The target is an HNH endonuclease from a bacteriophage (unclassified Caudoviricetes).

Target sequence: MDYKSKRWLCLRDAILRRDGYRCREASRYGRNEMATTVHHVYPVDDFPGWQWCRWNLIAVSQQAHNSFHDRTTGKLTERGLAWQRRVIPPLDSPPPF

Starting nanobody, numbered sequentially rather than by an antibody scheme: QVQLVESGGGLVQAGGSLKVSCAASGRTVSLLDMAWFRQAPGKEREFVSGISRGGGTYYADSVKGRFTISRDNTKNTVSLQMDSLKPEDTAVYYCAALDLRVSRSEPPKKKYYWGQGTQVTVSS

The predicted pose of the binder on its target:
Amino acid sequence: MDYKSKRWLCLRDAILRRDGYRCREASRYGRNEMATTVHHVYPVDDFPGWQWCRWNLIAVSQQAHNSFHDRTTGKLTERGLAWQRRVIPPLDSPPPF
Amino acid sequence: QVQLVESGGGLVQAGGSLKVSCAASGRTVSLLDMAWFRQAPGKEREFVSGISRGGGTYYADSVKGRFTISRDNTKNTVSLQMDSLKPEDTAVYYCAALDLRVSRSEPPKKKYYWGQGTQVTVSS
């Protein structure tokens, strides 16, 4: 995915507005932190067909986003994987390929 | 665990029709997200068509209106009916499946499967 593309930047801004510019991870702890980025709950590398799906995107702070990825492997941490338990792909979703 | 076997490839004249089928074993096709990809010589593998677990169908722009994907739960197959074939449709066609198991209680489990491919050749 080209994270500098107009398509992505428009979608990112729409997700930030949808989530009220509040970090959804922090909200789980009752904290009100500003969202500055958007996270793919099901990562693009593993699920390229879901890269544009709004249900796959959550607004998060940079701190929360960093906590979702292992610095060494780049794979999702337990915090990142926990979001996949909370977000079940809709049955009418496109194939994830 | 899941095995995919394609069949139905062959040689056909331009403007003709051909049906390729993918037989799945080890898992019911209604529990899988399935797709057809194709790869022509010297080109990258490209998405052709897909059918999601919920039954929704998807097509690359280059095949819309000419190709139809379908699922037969009784035979445990996914098929691609290809009409109005063109020489540029010549490729090895691959069946692919994702077995994704998601729940509120466990981390998601995912596994991708690919068939061996079937050759489709469209002569002018």

All structures and binding effects here are model predictions, and experiments might show something different.

What happens with L98A+E106G, both in the binder's CDR3 loop? L98 rests against target P96 and F97, while E106 only grazes target R85.

Prediction: The variant is superior by the score and becomes the incumbent. A98 keeps both contacts, G106 still grazes R85, and binder Y112 gains target P96. A smaller residue at 98 may let the target's tail settle closer, though the two edits cannot be credited separately.

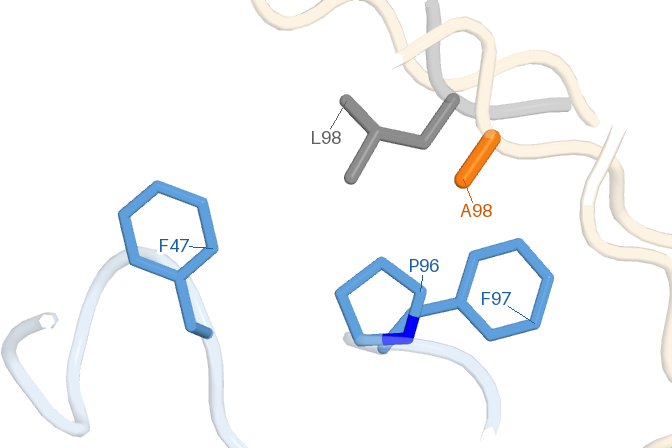
L98A near target F47, P96 and F97, with the old side chain gray, the new one orange and target residues blue. These views use one predicted model apiece and draw its polar contacts as dashes; the text follows the consensus of the predictions, so the two can differ.

How does R104Y fare? In CDR3, R104 lightly brushes target R85 and I88.

Prediction: It is inferior by the score, so the incumbent stays. Y104 finds no lasting contact with the target. A flexible arginine may reach this edge more easily than a rigid ring.

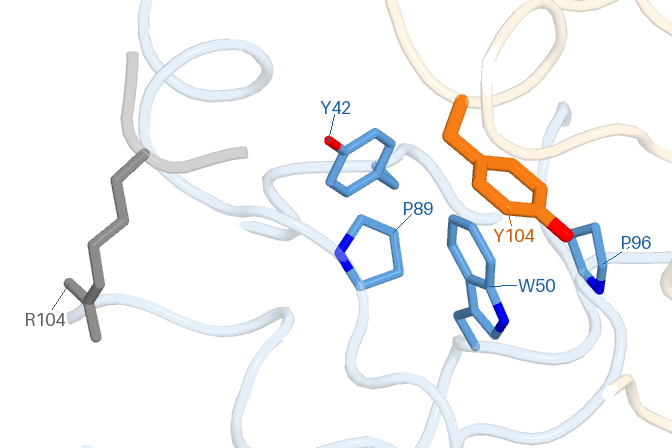
R104Y with target Y42, W50, P89 and P96, the old binder overlaid on the new pose.

What about A35M+Y58N? A35 in CDR1 touches target F97. Y58 in CDR2 lies against target P94 and P95 and hydrogen-bonds to the backbone of D92.

Prediction: The pair is expected to destabilize the complex greatly, and no reliable binding arrangement emerges. Methionine may crowd F97, or asparagine may be a poor substitute for a ring that covers prolines.

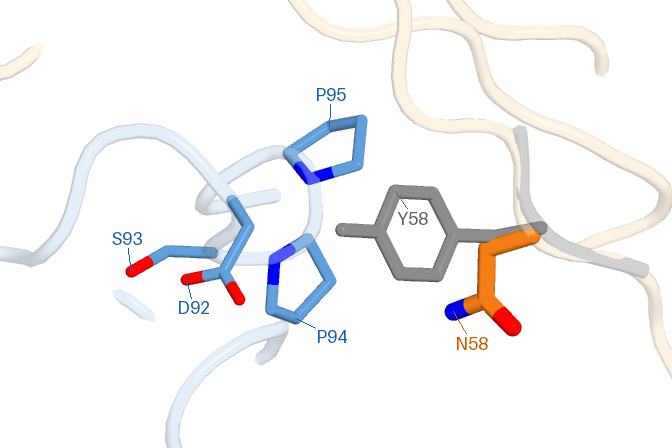
Y58N overlaid on the earlier pose, beside target D92, S93, P94 and P95.

Where does Y58I+L100I+R104W+Y112D lead? Y58 holds target D92, P94 and P95. In CDR3, L100 meets target F47 and W50, R104 skims R85 and I88, and Y112 contacts P96 and F97 while hydrogen-bonding to the backbone of D46.

Prediction: This variant is far inferior by the score and cannot be placed with confidence. Losing both tyrosines is a plausible cause, especially with a new negative charge near target D46, but no edit is isolated.

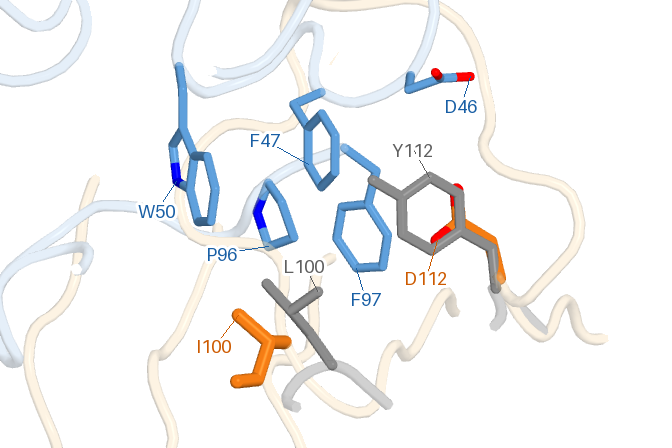
L100I and Y112D overlaid on the earlier pose, with target D46, F47, W50, P96 and F97.

What does D33Y do? D33 in CDR1 sits against target P95 and P96.

Prediction: The score is about level, and the incumbent stays. Y33 adds target W50 and P94. Binder S52 now contacts target D92, and both S52 and G54 hydrogen-bond to the backbone of target L91. These extra contacts bring no clear advantage, for reasons they do not reveal.

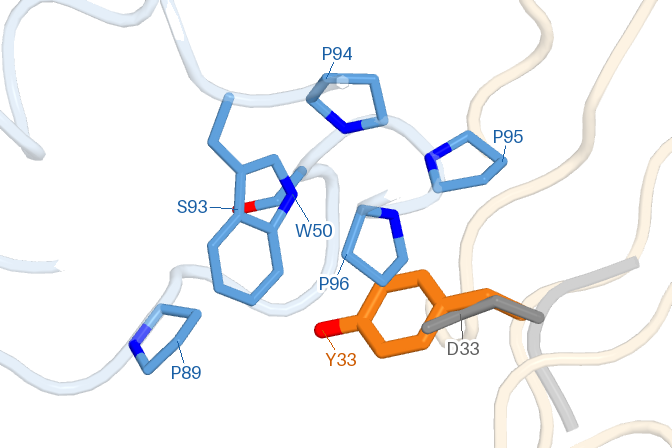
D33Y among target W50, P89 and S93 through P96.

How does the complex respond to K110Y? K110 in CDR3 forms a salt bridge with target D46 and touches target F47.

Prediction: The edit is predicted to stabilize the complex and is carried forward. Y110 hydrogen-bonds to D46 and lies against both D46 and F47. Tyrosine probably suits this mixed patch because its hydroxyl serves the acid while its ring covers the aromatic neighbor.

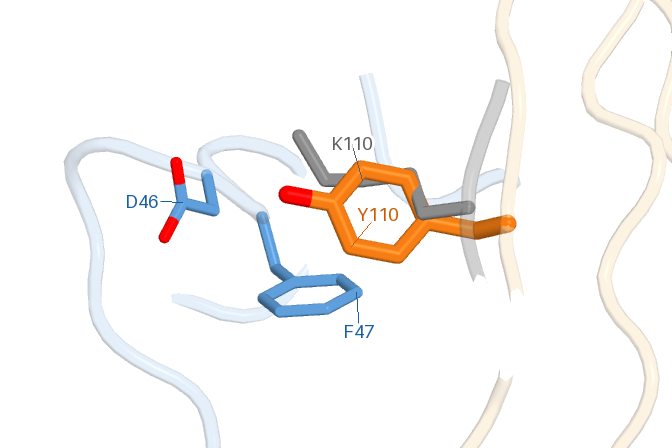
K110Y beside target D46 and F47.

What follows from A98D+G106L? Binder A98 contacts target P96 and F97, and G106 lies just within reach of target R85.

Prediction: The variant is far inferior by the score, with no dependable pose. Burying a charge against proline and phenylalanine is likely costly, although leucine at 106 could also restrict the loop.

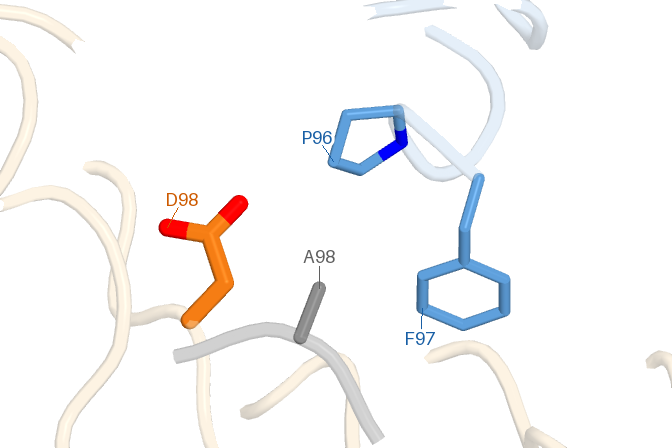
A98D next to target P96 and F97.

What is the effect of S52N+Y58T+S105G+Y112S? S52 in CDR2 skims target L91, D92, S93 and P95, and S105 in CDR3 skims R85. The two tyrosines bond to the target backbone at D92 and D46 and together cover P94 through F97.

Prediction: A large destabilization is predicted, and the binding geometry is uncertain. Threonine and serine keep a hydroxyl but lack tyrosine's reach and flat surface, which may explain the loss. The other edits could contribute.

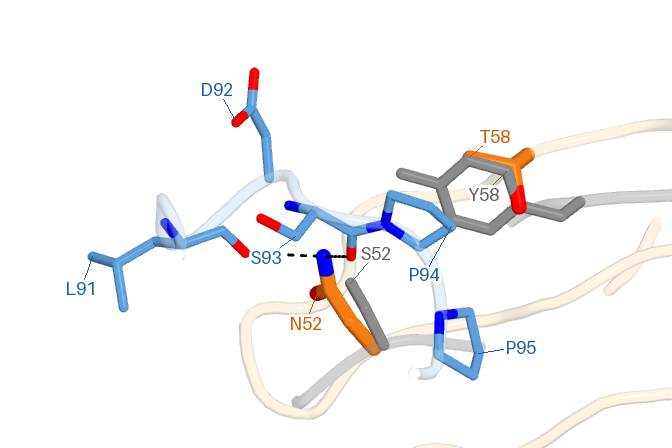
Y58T and S52N along target L91 through P95.

What does D33Y do now that the incumbent carries Y110? D33 still touches target P95 and P96.

Prediction: Again the score is essentially unchanged, and the edit is not kept. Y33 adds target W50, S93 and P94, while binder S52, Y58 and L100 pick up target D92, S93 and F47, respectively. A ring seems to be tolerated here without helping on its own.

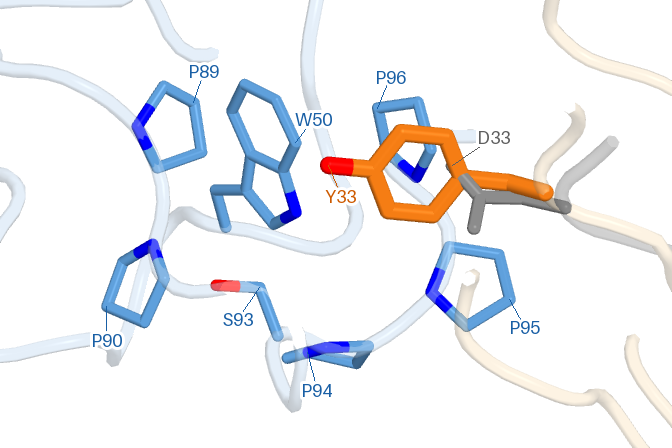
D33Y with target W50, P89, P90 and S93 through P96.

How does G50F turn out? Binder G50, in CDR2, makes only faint contact with target P95.

Prediction: It is far inferior by the score, and no trustworthy pose is found. The space above this glycine may be room that the target's tail needs.

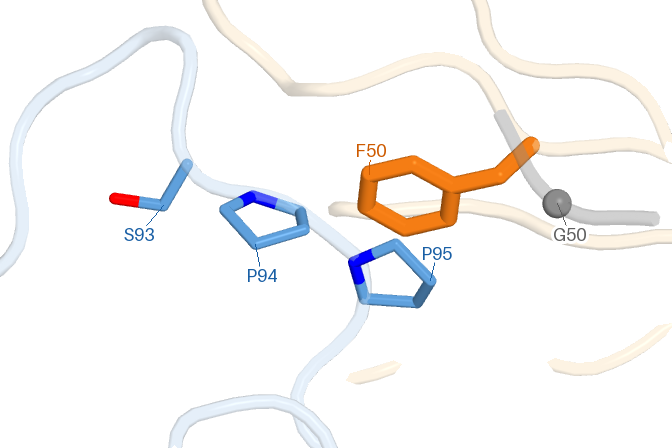
G50F near target S93, P94 and P95.

What comes of S52Q+Y110E? Binder S52 brushes target L91, D92, S93 and P95, while Y110 hydrogen-bonds to target D46 and covers F47.

Prediction: These edits are predicted to destabilize the complex severely, leaving its arrangement unresolved. Glutamate would put like charges together at D46 and remove the ring from F47, and the longer glutamine may crowd the tail.

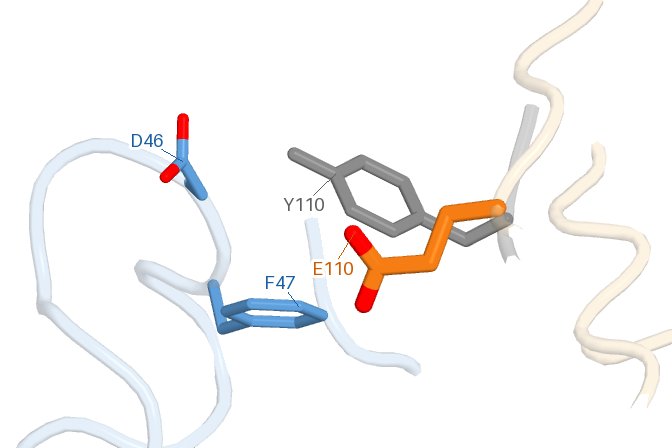
Y110E overlaid on the earlier pose, beside target D46 and F47.

And A97N? Binder A97 in CDR3 has only a glancing contact with target F97.

Prediction: The variant is far inferior by the score and has no well-defined pose. So faint a contact does not explain this. A larger, polar residue might disturb the base of the loop.

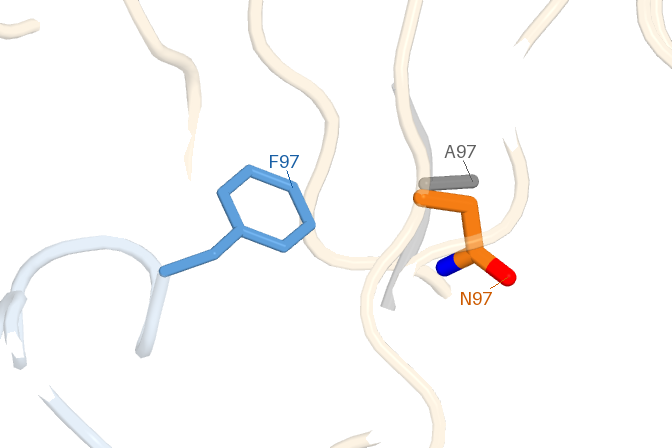
A97N overlaid on the earlier pose, near target F97.

What happens with L31E+D33Y+G56T+A96G? L31 in CDR1 and G56 in CDR2 have no stable target contact. D33 touches target P95 and P96, and A96 in CDR3 touches target F97.

Prediction: The combination is superior by the score and becomes the incumbent. Y33 spans target P94 through P96, T56 reaches D92, G96 only grazes F97, and E31 makes no lasting contact. Binder A35 gains target P95, S52 gains D92, and Y58 trades P95 for S93. Since D33Y alone was neutral, the gain presumably needs at least one of the other edits, perhaps through a better seating of the tail.

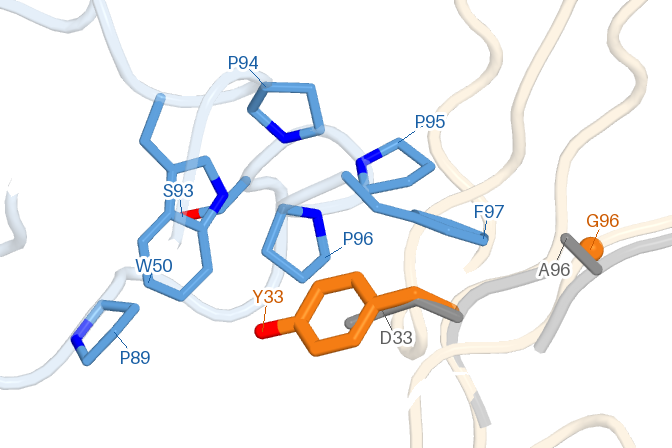
D33Y and A96G with target W50, P89 and S93 through F97.

How does Y33M+G50F+G96F+Y113K compare? Binder Y33 covers target P94 through P96, G50 and G96 graze target P95 and F97, and Y113 in CDR3 has no persistent contact.

Prediction: By the score, it is far inferior. The pose shifts, with M33 on target W50 and P96, F50 along P94 through F97, F96 on F97, and K113 still out of contact. Binder F47 and R53 gain contacts, but A35, Y58 and A98 each lose one. The new rings probably displace the tail even as they touch it.

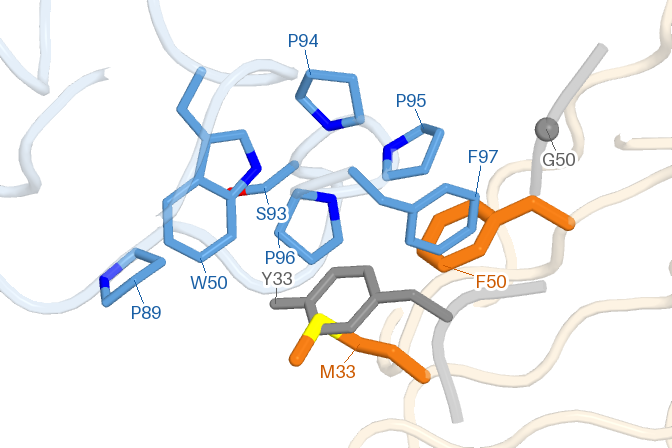
Y33M and G50F with target W50, P89 and S93 through F97.

What about G96Y+V102I, both in CDR3? G96 skims target F97, and V102 rests on target I88 and P89.

Prediction: The complex is predicted to be much less stable. Y96 contacts F97, and I102 keeps I88 but loses P89. Binder F47 and R53 again gain contacts, while A35, T56 and Y58 lose target P95, D92 and S93. This resemblance to the variant with G96F suggests that bulk at 96 unseats the tail, though neither ring was tested alone.

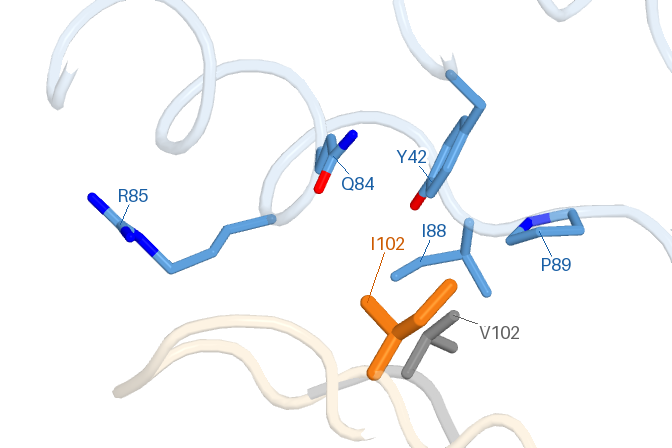
V102I with target Y42, Q84, R85, I88 and P89.

Where does G50L leave the design? Binder G50 still just brushes target P95.

Prediction: Leucine is predicted to destabilize the complex sharply, and no convincing pose appears. With phenylalanine giving the same result alone, size looks like the obstacle.

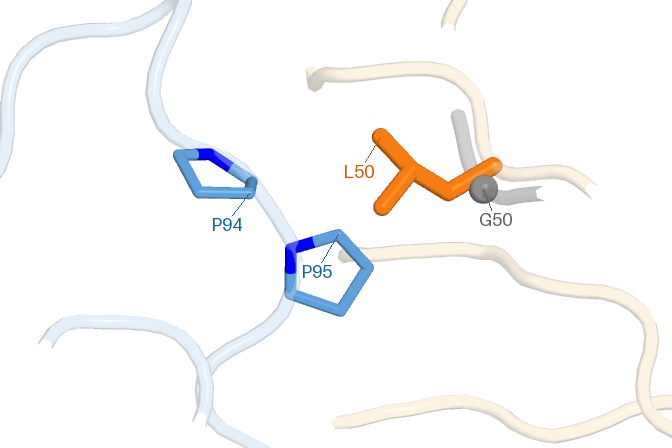
G50L beside target P94 and P95.

What results from Y33W+T56S+V102L+Y110L? Y33 covers target P94 through P96, T56 touches D92, V102 meets I88 and P89, and Y110 engages D46 and F47.

Prediction: The variant is far inferior by the score. W33 contacts target W50, P89, P95 and P96 and hydrogen-bonds to S93 and P94, and binder R53 bonds to the target backbone. However, S56 only grazes D92, L102 loses P89, and L110 gives up D46, touching F47 and P96. Binder A35 also loses P95, and L100 loses target F47 and W50. These losses apparently outweigh the new hydrogen bonds.

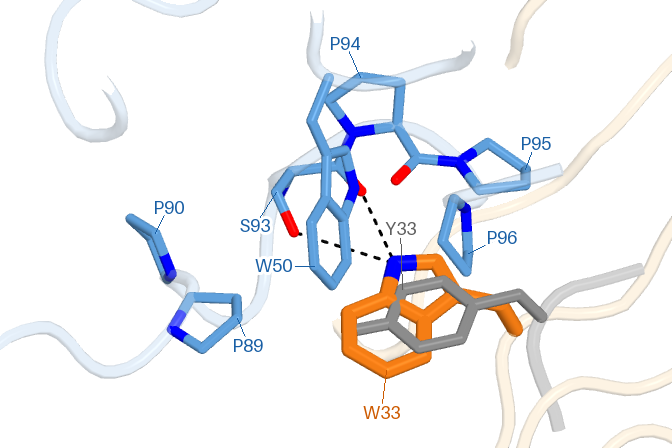
Y33W with target W50, P89, P90 and S93 through P96.

What does R101Y change? R101 in CDR3 has no lasting contact with the target.

Prediction: The score hardly moves, and the incumbent stays. Y101 makes no lasting contact either, consistent with a position outside the interface, although binder L100 loses target F47.

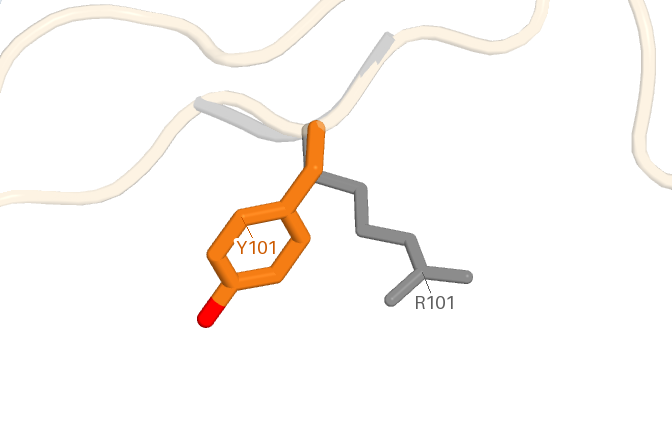
R101Y, with no target residue close enough to be drawn.

The best design carries L31E+D33Y+G56T+A96G+L98A+E106G+K110Y. It is far superior to the start by the score, and its predicted interface is moderately confident.

Final sequence: QVQLVESGGGLVQAGGSLKVSCAASGRTVSELYMAWFRQAPGKEREFVSGISRGGTTYYADSVKGRFTISRDNTKNTVSLQMDSLKPEDTAVYYCGAADLRVSRSGPPKYKYYWGQGTQVTVSS

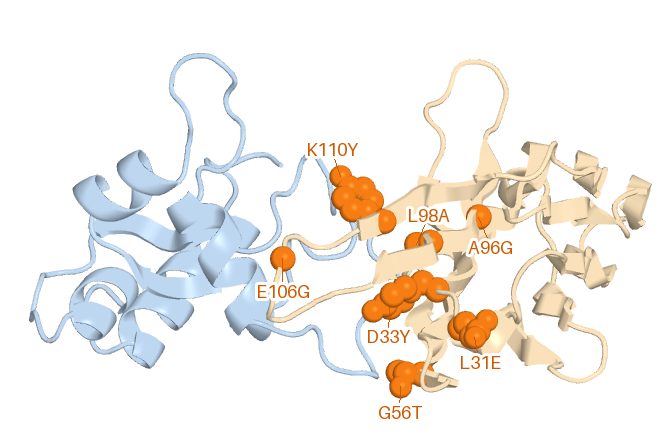
The final complex, with the target pale blue, the binder pale orange and side chains that differ from the start as orange spheres.

The predictions favor a binder that cradles the target's proline-rich tail, L91 through F97, with aromatic walls and a roomy floor. Binder Y33 and Y58 line the prolines, S52 and T56 meet target D92, and G54 and Y58 hydrogen-bond to the tail's backbone. Binder F37, Y112 and W114 surround target F97, together with the small A35 and A98. Glycine at 50, alanine at 97 and a small residue at 96 are favored.

Beside the tail, the predictions favor tyrosine at binder 110 for target D46 and F47, with Y112 bonding to the backbone of D46. The best design also keeps nonpolar L100 on target F47 and W50, V102 on I88 and P89, and P108 on Y42 and Q84, while arginine at 104 is preferred to tyrosine near I88.

They disfavor bulk at binder 50 and, on the evidence of combined edits only, rings at 96, acids at 98, 110 or 112, and replacing Y58 or Y112. Extra contacts alone are a poor guide, since variants that add them while losing established ones can be far inferior by the score.